Mutating a nanobody against an RRM domain-containing protein

The target was an RRM domain-containing protein from Euteleostomi, possibly a single domain of it: LASTIVQVTNLSSAVSSEQMRTLFAFLGDIEELRLYPPDNTPLSFSSKVCYVKYREPSSVGVAQHLTNTVFIDRALIVVPCFLQPTVL

The starting nanobody, numbered sequentially rather than by an antibody scheme, was: QVQLVESGGGLVQAGGSLRLSCAASGITLGSSNNAWYRQDPGKQRALVARILPDGATGYDDSVKGRFTISRDNAKNTVHLQMNSLKPEDTAVYYCNAFSLRSGEQYWGQGTQVTVSS

Every structure and binding outcome here was computed, and none was measured.

Once leucine was introduced in place of Phe98 in CDR3, the starting nanobody became a weaker binder in the prediction. The phenylalanine had rested against target residues Thr22, Leu23 and Phe71. The leucine variant could not be placed reliably on the target, so its contacts were unknown. The starting design remained the current lead.

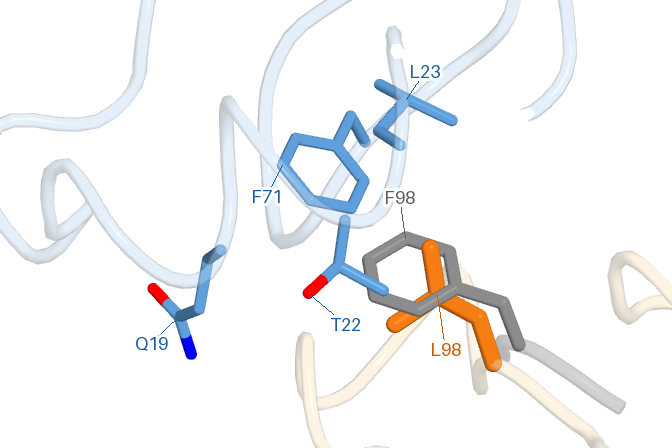
Leucine (orange) in place of binder Phe98 (gray), with target Gln19, Thr22, Leu23 and Phe71 (blue). The close-ups each come from a single predicted structure, whose polar contacts are dashed; the text follows the consensus of the predictions, so the two can differ.

Applied to the current lead, tyrosine in place of Ala56 in CDR2 favored predicted binding. Alanine had only grazed the target's His65, whereas tyrosine lay against both His65 and Val62, and binder Pro53 gained contact with target Thr69. The ring probably covered helix surface that a methyl group could not reach. This variant became the current lead.

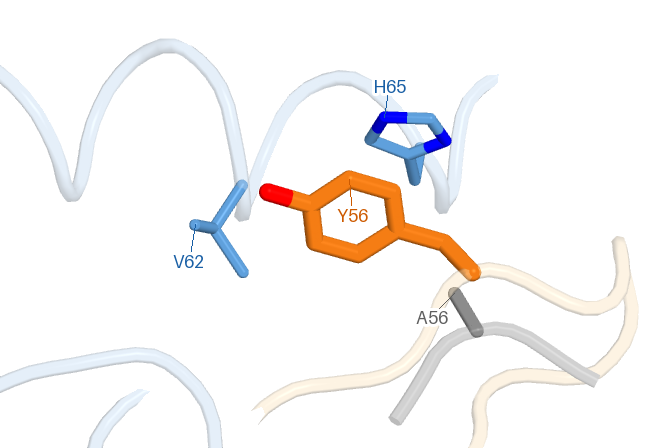
Tyrosine in place of binder Ala56, with target Val62 and His65.

For leucine in place of Ser102 together with alanine in place of Gly103, both in CDR3, the computed binding outcome was a large gain over the current lead. Ser102 had skimmed target Gln19, and Leu102 found no lasting contact. Gly103 had only brushed target Gln19 and Phe71, while Ala103 settled against both and against Ile72. Alanine adds a methyl group and restricts backbone motion, but neither mutation was tested alone, so the credit could not be divided. Both were carried forward.

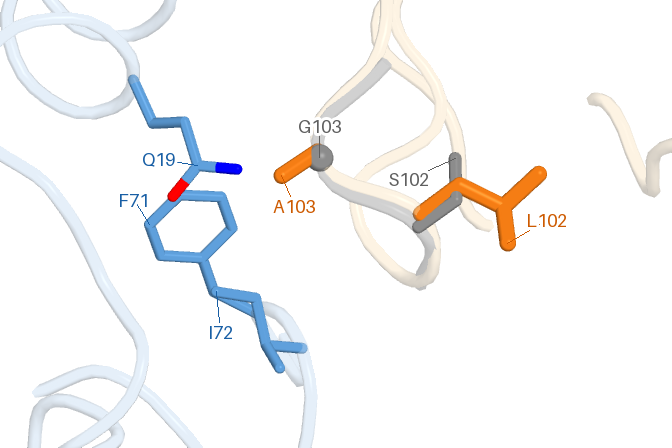
Leucine in place of binder Ser102 and alanine in place of Gly103, with target Gln19, Phe71 and Ile72.

With glutamate in place of Ala35, beside the nanobody's first loop, the modelled interaction was severely undermined. Both side chains touched target Phe26, so no lost contact explained the result. Pressing a charged group against a nonpolar ring may have cost it favorable contact with water. Ala35 was kept.

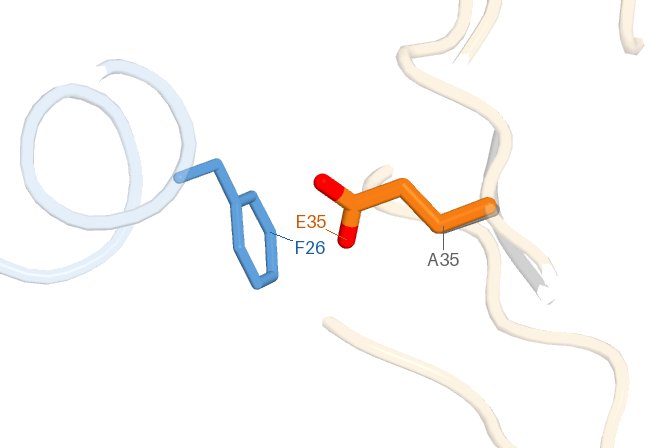
Glutamate in place of binder Ala35, with target Phe26.

Relative to the current lead, phenylalanine in place of Leu52 in CDR2 seemed to strongly disfavor complex formation in the model. Leucine had sat against target Phe26 and Leu27. Phenylalanine kept Leu27 but traded Phe26 for Val62 and His65, while binder Pro53 left target Thr69 and binder Asp54 no longer nestled against His65. The bulkier ring probably displaced its neighbors in the loop. Leu52 stayed.

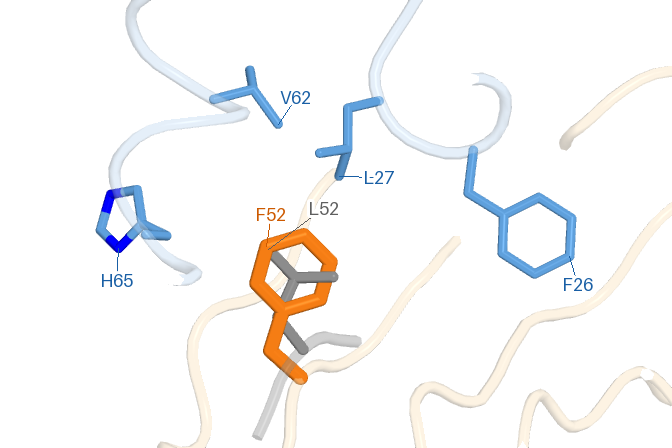
Phenylalanine in place of binder Leu52, with target Phe26, Leu27, Val62 and His65.

What glutamate in place of Asp54 in CDR2 did to predicted binding, relative to the current lead, was reduce it. Both acids lay against target His65 and hydrogen-bonded to it, but binder Pro53 lost target Thr69. Accommodating the longer side chain may have shifted the loop. Asp54 was retained.

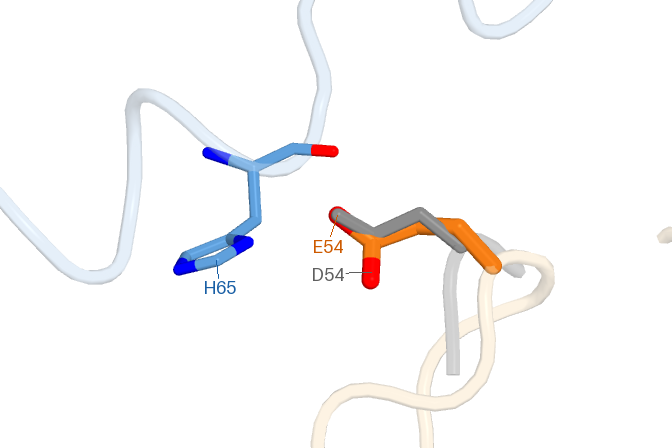
Glutamate in place of binder Asp54, with target His65.

Once serine stood in place of Tyr56, the nanobody was expected to bind more weakly than the current lead. Serine still touched target His65 but fell short of Val62. Like the original alanine, it was presumably too small to span the two. The mutation was dropped.

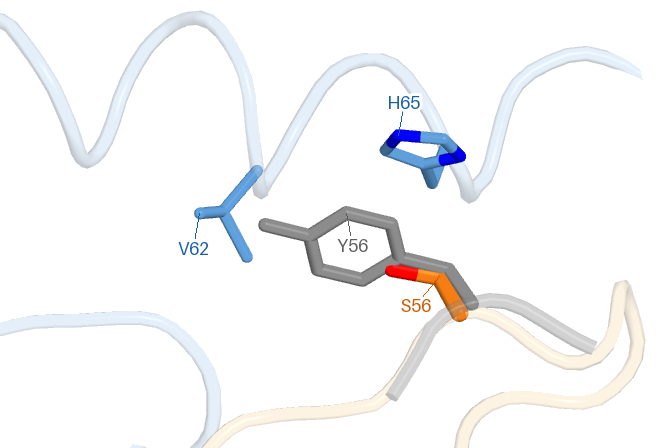
Serine in place of binder Tyr56, with target Val62 and His65.

Applied together to the current lead, asparagine in place of Asp54 and tyrosine in place of Ala103 were predicted to be roughly binding-neutral. Asn54 kept the aspartate's contacts with target His65 and added a hydrogen bond to its backbone. Tyr103 kept target Gln19 and Phe71, gave up Ile72, and met Thr22 with a hydrogen bond. Meanwhile, binder Phe98 lost target Thr22 and Phe71, and binder Leu100 lost target Leu23. New hydrogen bonds may have offset lost packing, though the separate effects were unknown. Neither mutation was kept.

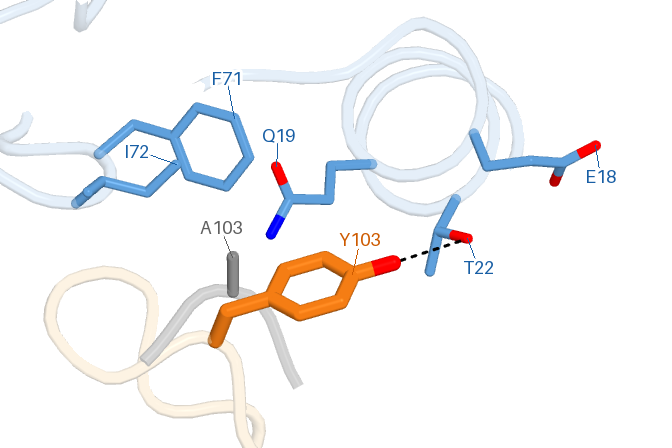
Tyrosine in place of binder Ala103, with target Glu18, Gln19, Thr22, Phe71 and Ile72.

The computed binding outcome for alanine in place of Asn33 in CDR1, compared with the current lead, was a wash. Either residue touched target Phe26, suggesting that the amide was dispensable. Binder Phe98 gained contact with Phe26 as binder Leu52 lost it, and binder Gln105 came to rest on target Thr22. The current lead was unchanged.

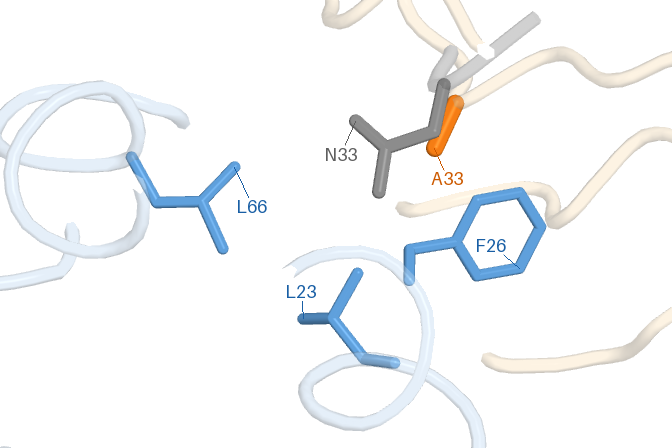
Alanine in place of binder Asn33, with target Leu23, Phe26 and Leu66.

Due to aspartate in place of Tyr56, the predicted interaction was badly undermined. Aspartate touched target His65 but not Val62. Binder Pro53 lost target Thr69, and target Phe26 exchanged binder Leu52 for Phe98. A short, charged side chain was probably a poor substitute for a broad ring over this partly nonpolar surface. Tyr56 stayed.

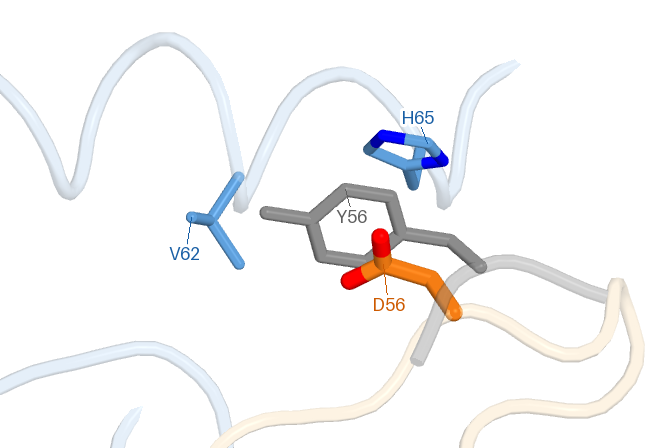
Aspartate in place of binder Tyr56, with target Val62 and His65.

Relative to the current lead, valine in place of Tyr56 appeared to strongly disfavor the modelled complex. Valine also reached target His65 without Val62, and binder Pro53 again parted from target Thr69. Being nonpolar was apparently not enough without the ring's reach and shape. The variant was set aside.

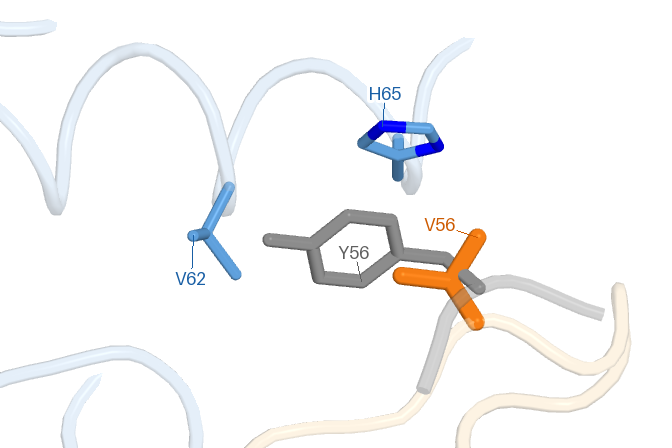
Valine in place of binder Tyr56, with target Val62 and His65.

What isoleucine in place of Leu100 in CDR3 did to expected binding was reduce it sharply from that of the current lead. Both isomers touched target Leu23, Thr69 and Phe71, but the backbone-to-backbone hydrogen bond with target Ile72 passed from position 100 to binder Arg101. Contacts also disappeared between Pro53 and target Thr69, Phe98 and target Phe71, and Ala103 and target Ile72. Isoleucine branches closer to the backbone, which may have pushed the loop out of register. Leu100 was kept.

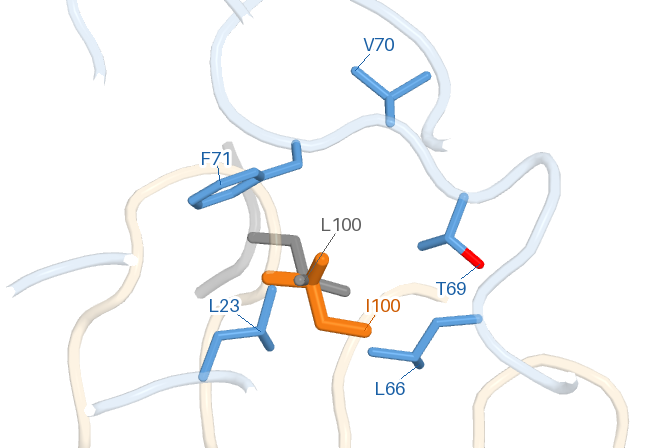
Isoleucine in place of binder Leu100, with target Leu23, Leu66, Thr69, Val70 and Phe71.

Once methionine was introduced in place of Ala103, the nanobody was predicted to bind far more weakly than the current lead. Methionine held target Gln19 and Phe71 but not Ile72, while binder Phe98 lost target Phe71 and binder Leu100 lost target Thr69. Like tyrosine earlier, it seemed to crowd its neighbors, but this variant had no new hydrogen bonds to compensate. Ala103 remained.

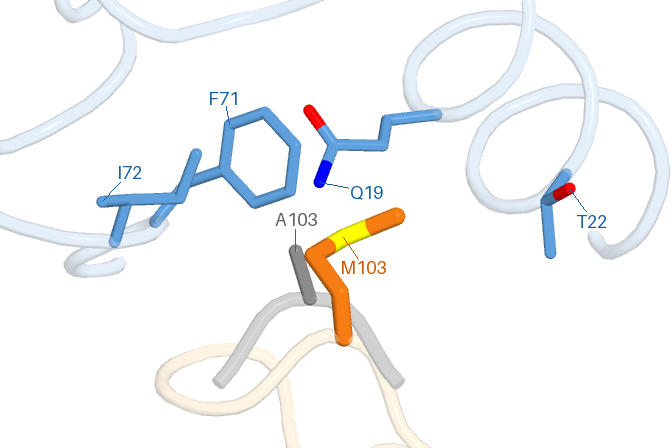
Methionine in place of binder Ala103, with target Gln19, Thr22, Phe71 and Ile72.

Applied to the current lead, glutamate in place of Gln105 in CDR3 favored binding in the computation. Glutamine had only glanced off target Thr22, and glutamate made no persistent contact, though binder Arg101 now leaned on target Val70. The contacts did not fully explain the gain, which may have come indirectly through loop shape or charge. This variant became the current lead.

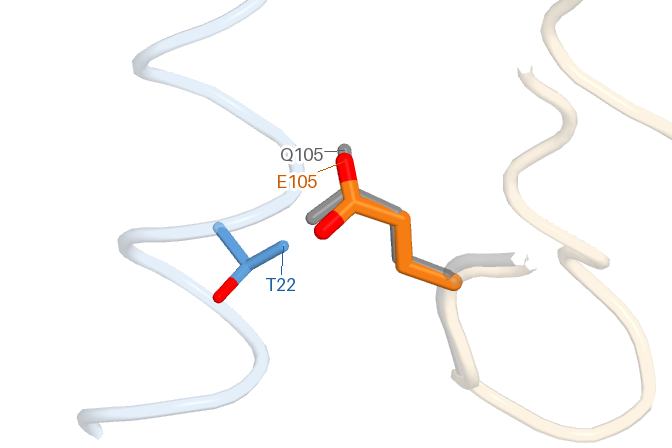
Glutamate in place of binder Gln105, with target Thr22.

The predicted binding outcome for leucine in place of Phe98, this time made in the updated lead, was a large loss. Leucine kept target Thr22 and Leu23 but missed Phe71. Binder Leu100 also lost target Leu23, and binder Arg101 lost target Val70. Both tests of this mutation suggested that the aromatic ring helped seat CDR3 across the nonpolar patch. Phe98 was retained.

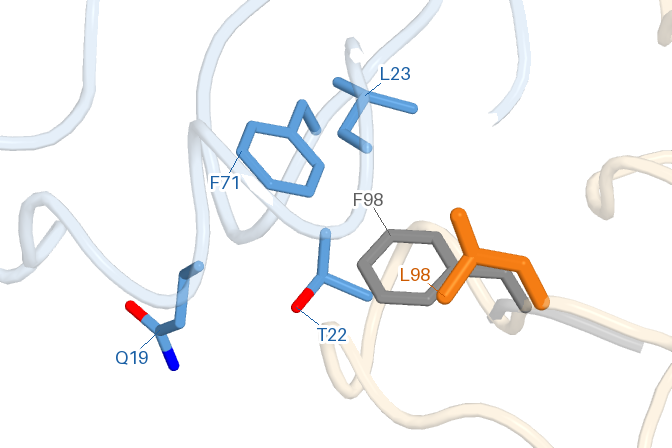
Leucine in place of binder Phe98, with target Gln19, Thr22, Leu23 and Phe71.

Due to glutamate in place of Asp54 combined with glutamine in place of Ala103, the computed interaction was greatly undermined. Asp54 had bonded to target His65, and Ala103 had fitted against target Gln19, Phe71 and Ile72. No dependable binding geometry emerged for the variant, so new contacts could not be read. Glu54 had been unfavorable alone, but the share due to Gln103 was unknown. Both were discarded.

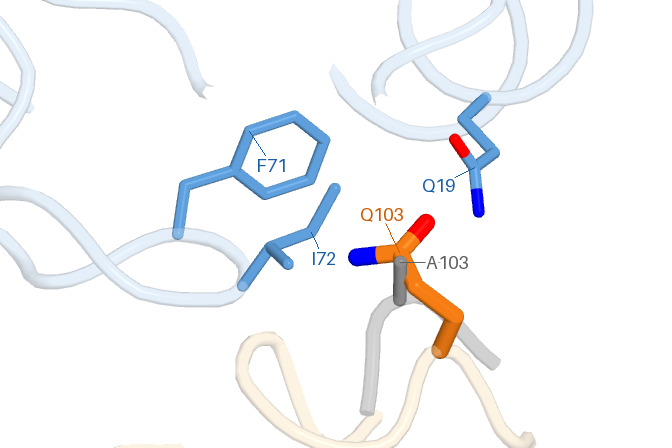
Glutamine in place of binder Ala103, with target Gln19, Phe71 and Ile72.

Relative to the current lead, arginine in place of Tyr56 seemed to heavily disfavor complex formation in the prediction. Arginine lay against target His65 and hydrogen-bonded to it, but missed Val62. Binder Asp54 lost both its hydrogen bond and its packing with His65, and binder Pro53 lost target Thr69. The new bond apparently came at the expense of an existing one. Tyr56 was kept.

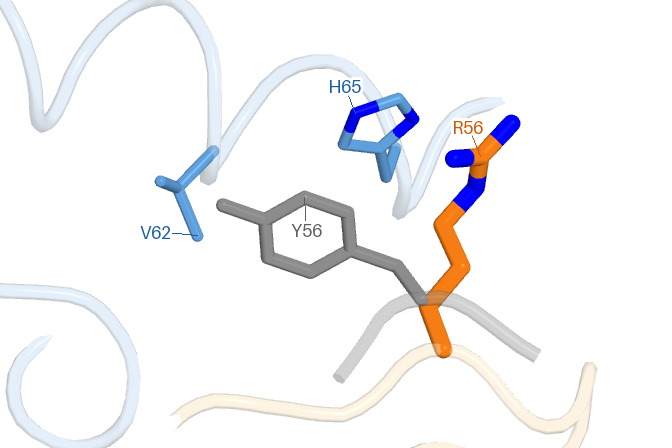
Arginine in place of binder Tyr56, with target Val62 and His65.

What glutamine in place of Asn33 did to modelled binding, relative to the current lead, was weaken it. Glutamine kept target Phe26, reached Leu23 and hydrogen-bonded to the Leu23 backbone. Binder Glu105 gained target Thr22, while binder Arg101 lost target Val70. The added contacts did not account for the loss, although alanine's tolerance suggested that this position preferred short side chains. Asn33 stayed.

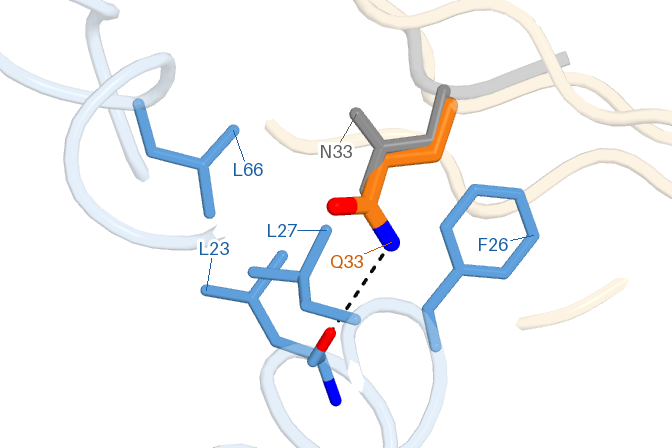
Glutamine in place of binder Asn33, with target Leu23, Phe26, Leu27 and Leu66.

The best design overall carried Tyr56, Leu102, Ala103 and Glu105. It was predicted to bind far better than the starting nanobody, with a confidently modelled interface: QVQLVESGGGLVQAGGSLRLSCAASGITLGSSNNAWYRQDPGKQRALVARILPDGYTGYDDSVKGRFTISRDNAKNTVHLQMNSLKPEDTAVYYCNAFSLRLAEEYWGQGTQVTVSS

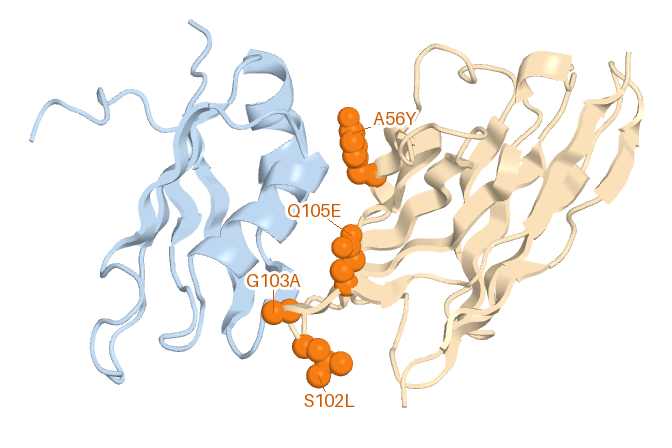
The final complex, with the target in pale blue, the binder in pale orange and the side chains that differ from the start as orange spheres.

Against this target, the predictions favored close-fitting coverage of a largely nonpolar surface. Target Phe26 was surrounded by binder Asn33, Ala35, Leu52 and Arg50, which also hydrogen-bonded to its backbone. This region suited a short residue at 33, alanine over glutamate at 35, and leucine over phenylalanine at 52. Target Val62 and His65 were best covered by tyrosine at binder position 56, with a short hydrogen-bonding partner for His65 at 54 and Pro53 resting on target Thr69.

In CDR3, the predictions favored phenylalanine at 98 across target Thr22, Leu23 and Phe71, leucine at 100 with its backbone bonded to target Ile72, and a compact alanine at 103 against target Gln19, Phe71 and Ile72. Glu105 helped without steady contact, and Leu102 was never assessed alone. The predictions argued against charge beside target Phe26, against losing the rings at binder positions 56 and 98, and against extra length or altered branching that disturbed neighboring contacts.